Student: The target is a recombinase zinc beta ribbon domain-containing protein from Bacillota.

Target sequence: MSLLKGLIYCSKCGKKHKFKKRAKKHTYVCSTYDNYGANHCSRNQINEDEVLWLISGHFNIFEDEIDRSFIQDNISKIIGNPESEEVKVIYKNGEESIYSSSLIIR

Starting minibinder: DAFELLRRTFRRLQILMREVIEREGLSPNAGLEEFSEEDVEEIRRALIPDLEELIRRGVVFEGRPSGAQFQAMAELQELVQQ

Tutor: Every structure and binding outcome here comes from prediction, not measurement.

Student: The binder's Phe3, in helix 1, packs against the target's Asp49, Glu50 and Trp53. What's the verdict on Phe3Lys?

Tutor: Unfavourable, with weaker predicted binding. Lys3 forms a salt bridge with target Glu50, but the ring's packing goes, as do backbone hydrogen bonds from binder Glu62 and Arg64. An exposed charge pair probably cannot replace that aromatic cover.

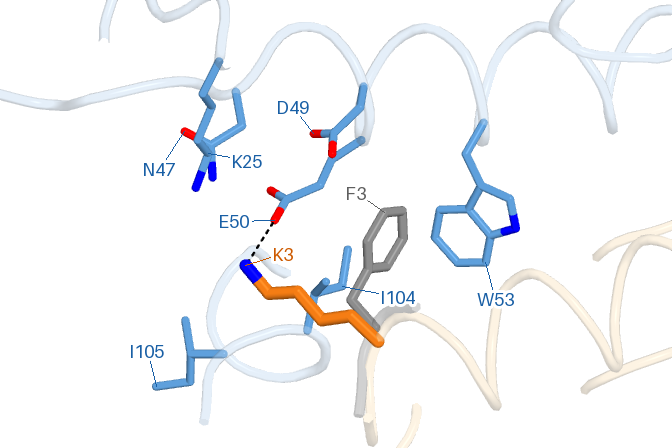
Phe3Lys near Asp49, Glu50 and Trp53, with the old side chain gray, the new one orange and target residues blue. Dashes in these pictures mark polar contacts in a single prediction; the discussion ignores those that don't recur across predictions.

Student: Binder Arg7 forms salt bridges with the target's Asp49 and Glu63 and lies against Trp53. Which direction does binding move with Arg7Trp?

Tutor: Sharply downward, in the prediction. Trp7 packs on target Trp53 and Glu63 and hydrogen-bonds to the latter, but the salt bridges vanish. This acidic patch seems to need a positive charge.

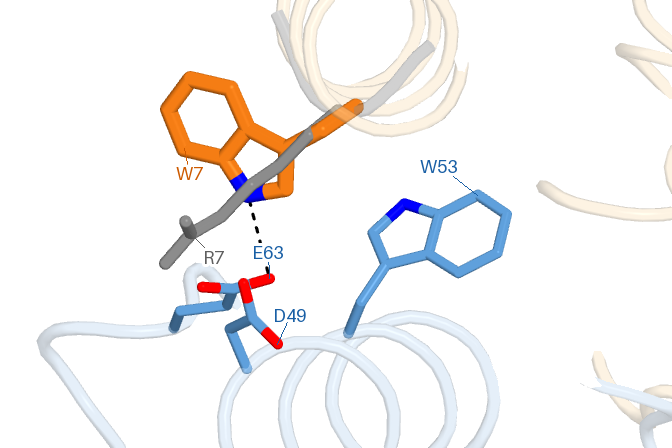
Arg7Trp beside target Asp49, Trp53 and Glu63.

Student: Glu34, in a binder loop, has no steady target contact. What happens to binding with Glu34Gln?

Tutor: It probably improves, and this mutant becomes the working design. Gln34 has no steady contact either, so contacts don't explain the gain. Shedding a negative charge might suit this acidic target surface.

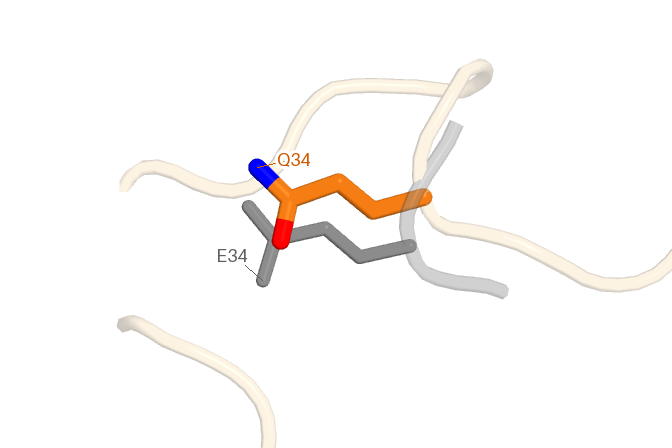
Glu34Gln, with no target residue close enough to draw.

Student: Binder Arg18 rests on the target's Phe62 and pairs with Glu65. Is Arg18Gly an upgrade?

Tutor: Yes, a predicted upgrade, and it carries forward. Gly18 loses those contacts, and binder Phe61 leaves target Trp53. Meanwhile binder Val59 packs on target Leu103, and binder Val60 makes backbone hydrogen bonds to Leu103 and Ile105. That strand pairing may explain the gain, though its link to the change is unclear.

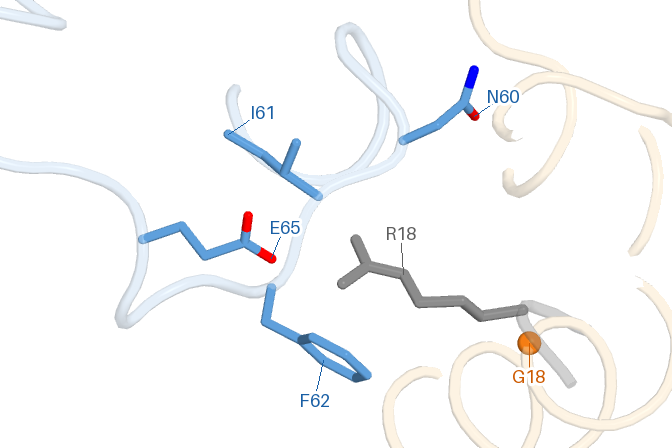
Arg18Gly near target Phe62 and Glu65.

Student: Binder Phe10 lies over the target's Trp53 and Gly57. Should Phe10Ser bind worse than the working design?

Tutor: Yes, it is predicted to be far worse. Ser10 touches and hydrogen-bonds to target Trp53 but no longer covers Gly57. Glycine leaves room on a helix surface, and a large ring probably fills it as serine cannot.

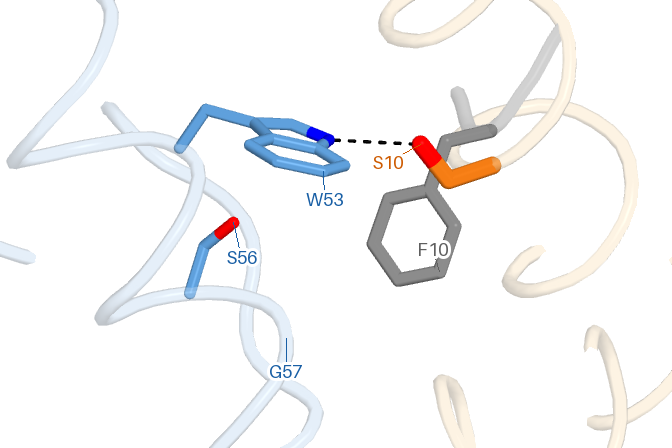
Phe10Ser beside target Trp53, Ser56 and Gly57.

Student: Phe70, in the binder's helix 3, packs against target Trp53, Leu54 and Gly57. What's the verdict on Phe70Gln?

Tutor: Very unfavourable, with much weaker binding expected. The mutant can't be placed reliably, so its contacts are unknown. A long polar side chain may fit this largely nonpolar spot poorly.

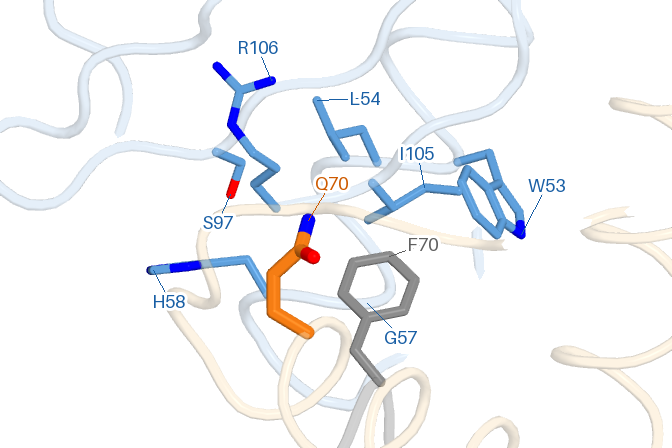
Phe70Gln laid onto the earlier design's pose, near target Trp53, Leu54 and Gly57.

Student: Binder Gly18 has no steady contact, and Phe70 still occupies that spot. Which direction does binding move with Gly18Arg/Phe70Thr?

Tutor: Upward, by prediction, giving a new working design. Arg18 regains target Phe62 and Glu65, while Thr70 hydrogen-bonds to the backbone of target Gly57. This mutant differs from the earlier Glu34Gln design only at position 70 and ranks above it, so threonine helps, perhaps by fitting compactly. Whether restoring arginine helps is unresolved.

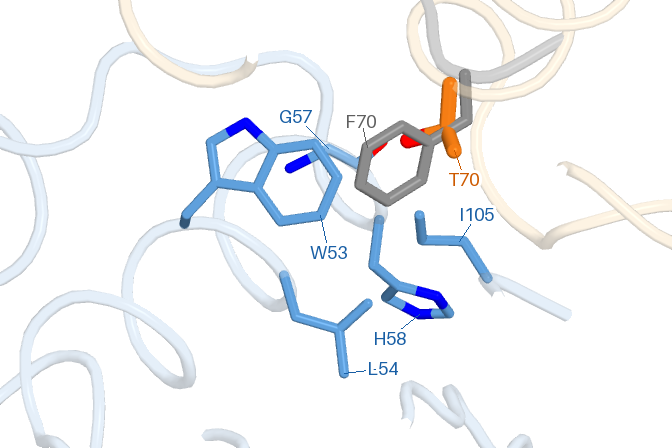
Phe70Thr near target Trp53, Leu54, Gly57 and His58.

Student: What happens to binding with Thr70Leu, which replaces the binder residue bonded to target Gly57?

Tutor: It probably stays level, so Thr70 remains. Leu70 packs against target Trp53 and Gly57 instead. Nonpolar contact can apparently stand in for the hydrogen bond.

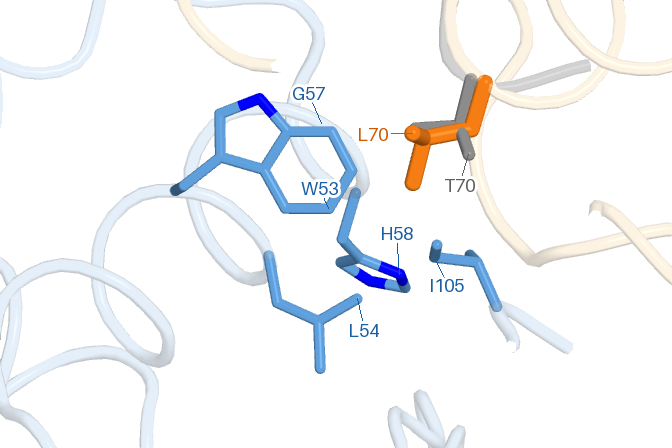
Thr70Leu beside target Trp53 and Gly57.

Student: Binder Phe10 covers target Trp53 and Gly57, and the binder's loop residue Pro65 rests on target Arg106. Is Phe10Ala/Pro65Ala an upgrade?

Tutor: No, a large predicted downgrade. Ala10 keeps only Trp53, and Ala65 has no steady contact. The serine result makes the missing ring a plausible cause, but these changes can't be separated here.

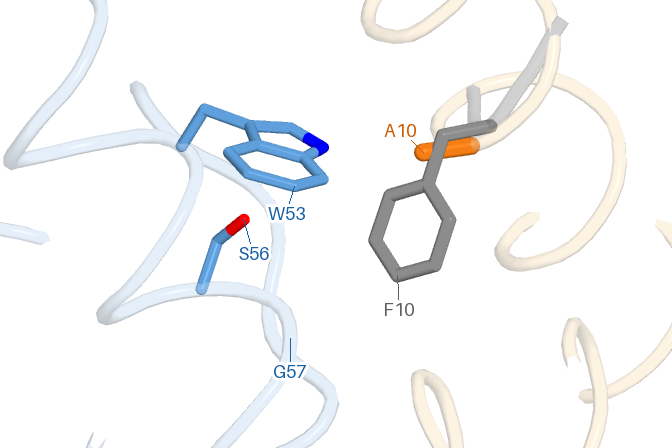
Phe10Ala near target Trp53, Ser56 and Gly57.

Student: Phe61, on the binder's strand, now packs against target Ile105. Should Phe61Met bind worse than the working design?

Tutor: Yes, worse in the model. Met61 finds no steady contact, and binder Glu62 comes off target Arg106. The rigid ring may brace the paired strands better than flexible methionine.

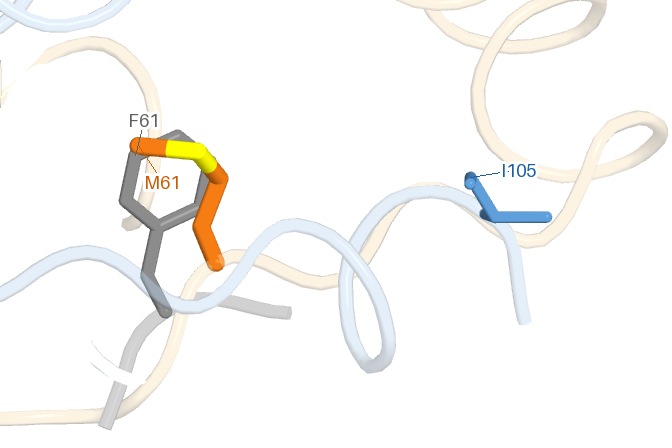
Phe61Met beside target Ile105.

Student: Binder Arg11 lies on the target's Phe62 and forms a salt bridge with Asp64. What's the verdict on Arg11Ala?

Tutor: Strongly unfavourable for predicted binding. Ala11 only grazes Phe62, and binder Asn29 and Ala68 lose hydrogen bonds to target Asn60. New contacts elsewhere don't compensate, probably because arginine supplies both a long packing surface and a matching charge.

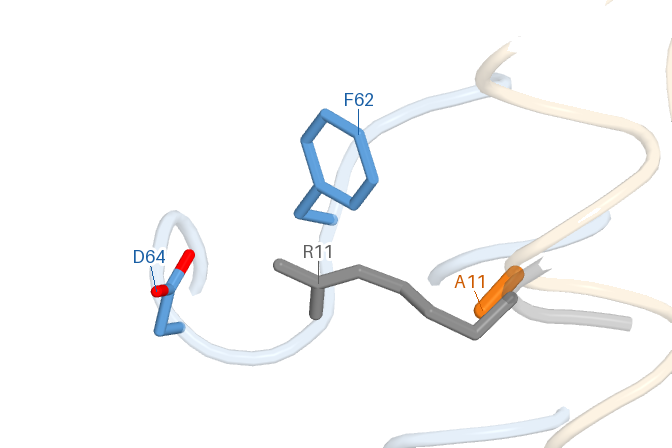
Arg11Ala near target Phe62 and Asp64.

Student: Binder Gln14 hydrogen-bonds to the backbone of target Ile61 and touches Phe62. Which direction does binding move with Gln14Trp?

Tutor: Steeply downward, as modelled. Trp14 packs on target Asn60 and Phe62, but the hydrogen bond goes, along with the salt bridges from binder Arg11 and Arg18. Its bulk probably disturbs the fit of helix 1.

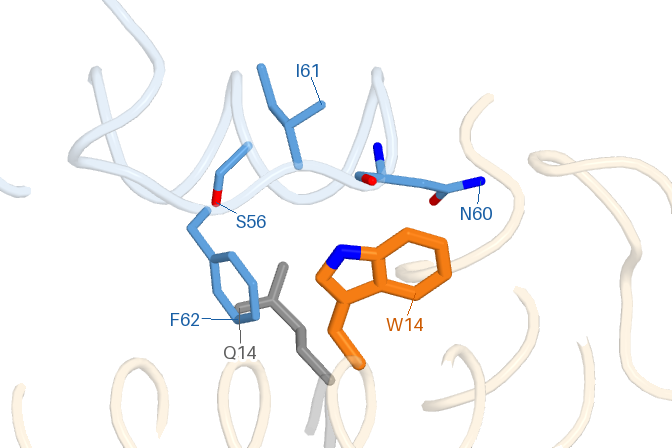
Gln14Trp beside target Asn60, Ile61 and Phe62.

Student: Binder Thr70 still bonds to the backbone of target Gly57. What happens to binding with Thr70Ala?

Tutor: It probably deteriorates a great deal. Ala70 hardly reaches Gly57. Alanine seems too small to offer either threonine's hydrogen bond or leucine's packing.

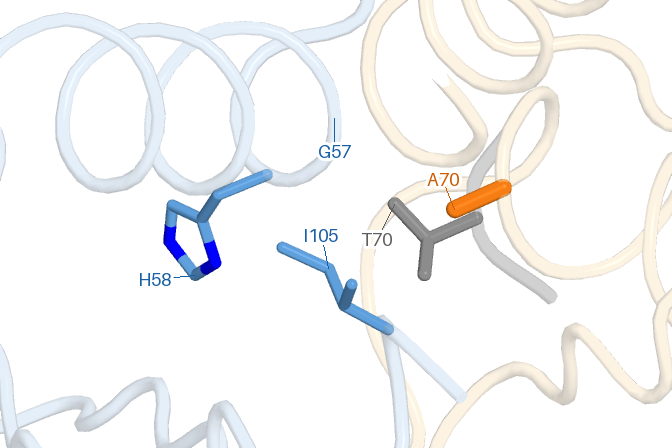
Thr70Ala near target Gly57, His58 and Ile105.

Student: Binder Arg7 pairs with the target's Asp49 and Glu63. Is Arg7Gly an upgrade?

Tutor: No, the prediction is a major downgrade. Gly7 just brushes Glu63, and binder Phe3 loses target Asp49. As with tryptophan, the missing charge is the likely cause, and glycine may also loosen the helix.

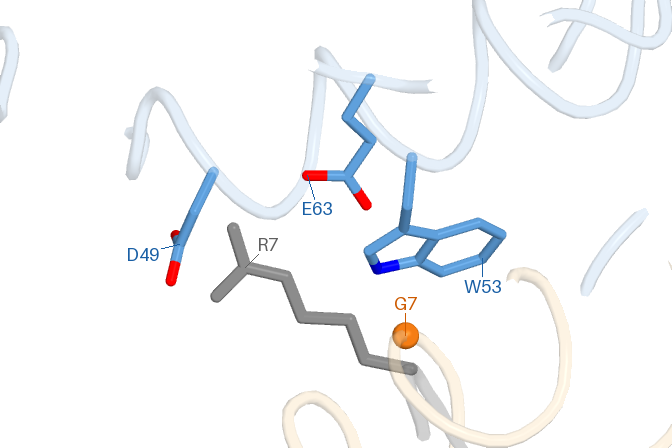
Arg7Gly beside target Asp49, Trp53 and Glu63.

Student: Binder Arg18 is back against target Phe62 and Glu65. Should Arg18Glu bind worse than the working design?

Tutor: Yes, far worse by prediction. Glu18 still packs on Phe62, but the salt bridge is gone. Since glycine did well here in an earlier design, repulsion from target Glu65 is a likelier reason than the lost bridge alone.

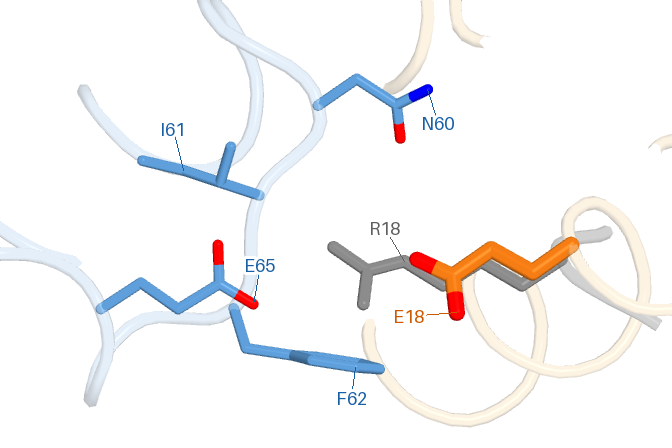
Arg18Glu near target Phe62 and Glu65.

Student: Gly67, in a binder loop, lightly touches the target's Gly57, His58 and Asn60. What's the verdict on Gly67Asn?

Tutor: Unfavourable, with far weaker computed binding. Asn67 packs on target His58, but binder Phe3, Arg7 and Arg11 all lose contacts. The loop may lie too close to the target to accommodate this side chain.

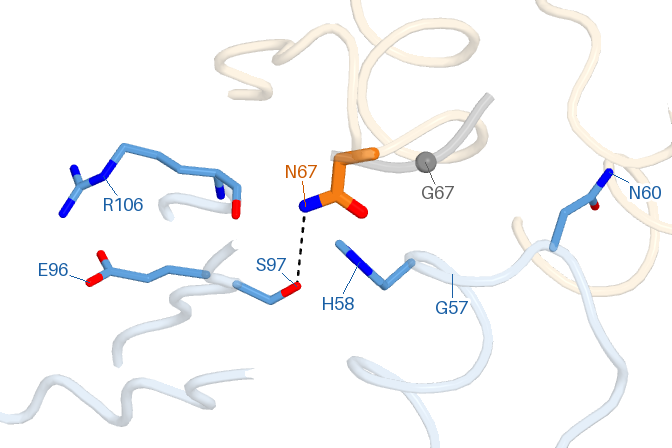
Gly67Asn among target Gly57, His58 and Asn60.

Student: Which design comes out best overall?

Tutor: The one carrying Glu34Gln/Phe70Thr, with Arg18 restored. It is predicted to bind far better than the start, and its interface is modelled with confidence.

Its sequence is: DAFELLRRTFRRLQILMREVIEREGLSPNAGLEQFSEEDVEEIRRALIPDLEELIRRGVVFEGRPSGAQTQAMAELQELVQQ

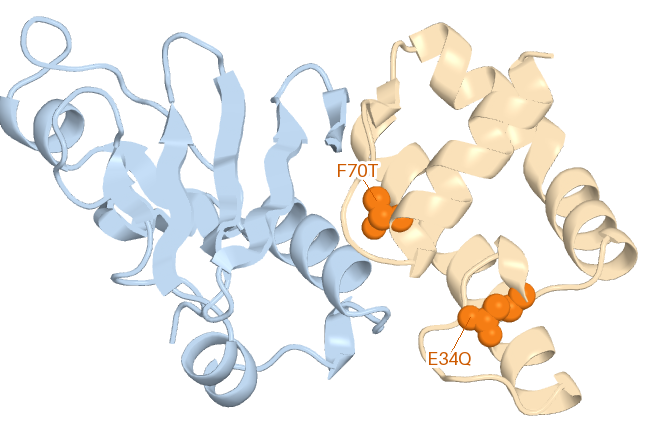
The final complex, with the target pale blue, the binder pale orange and side chains that differ from the start as orange spheres.

Student: So what does this target want from a binder?

Tutor: The predictions favor a helix that combines aromatic packing with positive charge. Binder Phe3 and Phe10 cover the target's Trp53 region, while Arg7 and Arg11 meet its Asp49, Glu63 and Asp64. Binder Gln14 reaches the backbone of target Ile61 without crowding its neighbours. Position 18 can do without arginine in at least one setting, but an acid there is disfavoured.

They also favor a binder strand paired with target Leu103 and Ile105 and supported by the binder's Phe61, glycine at binder position 67, and threonine or leucine at 70 against target Gly57. Away from the interface, glutamine is preferred to glutamate at 34. The changes to avoid are removing the aromatic rings at 3, 10 or 61, losing the charge at 7 or 11, adding bulk at 14 or 67, and putting alanine or glutamine at 70.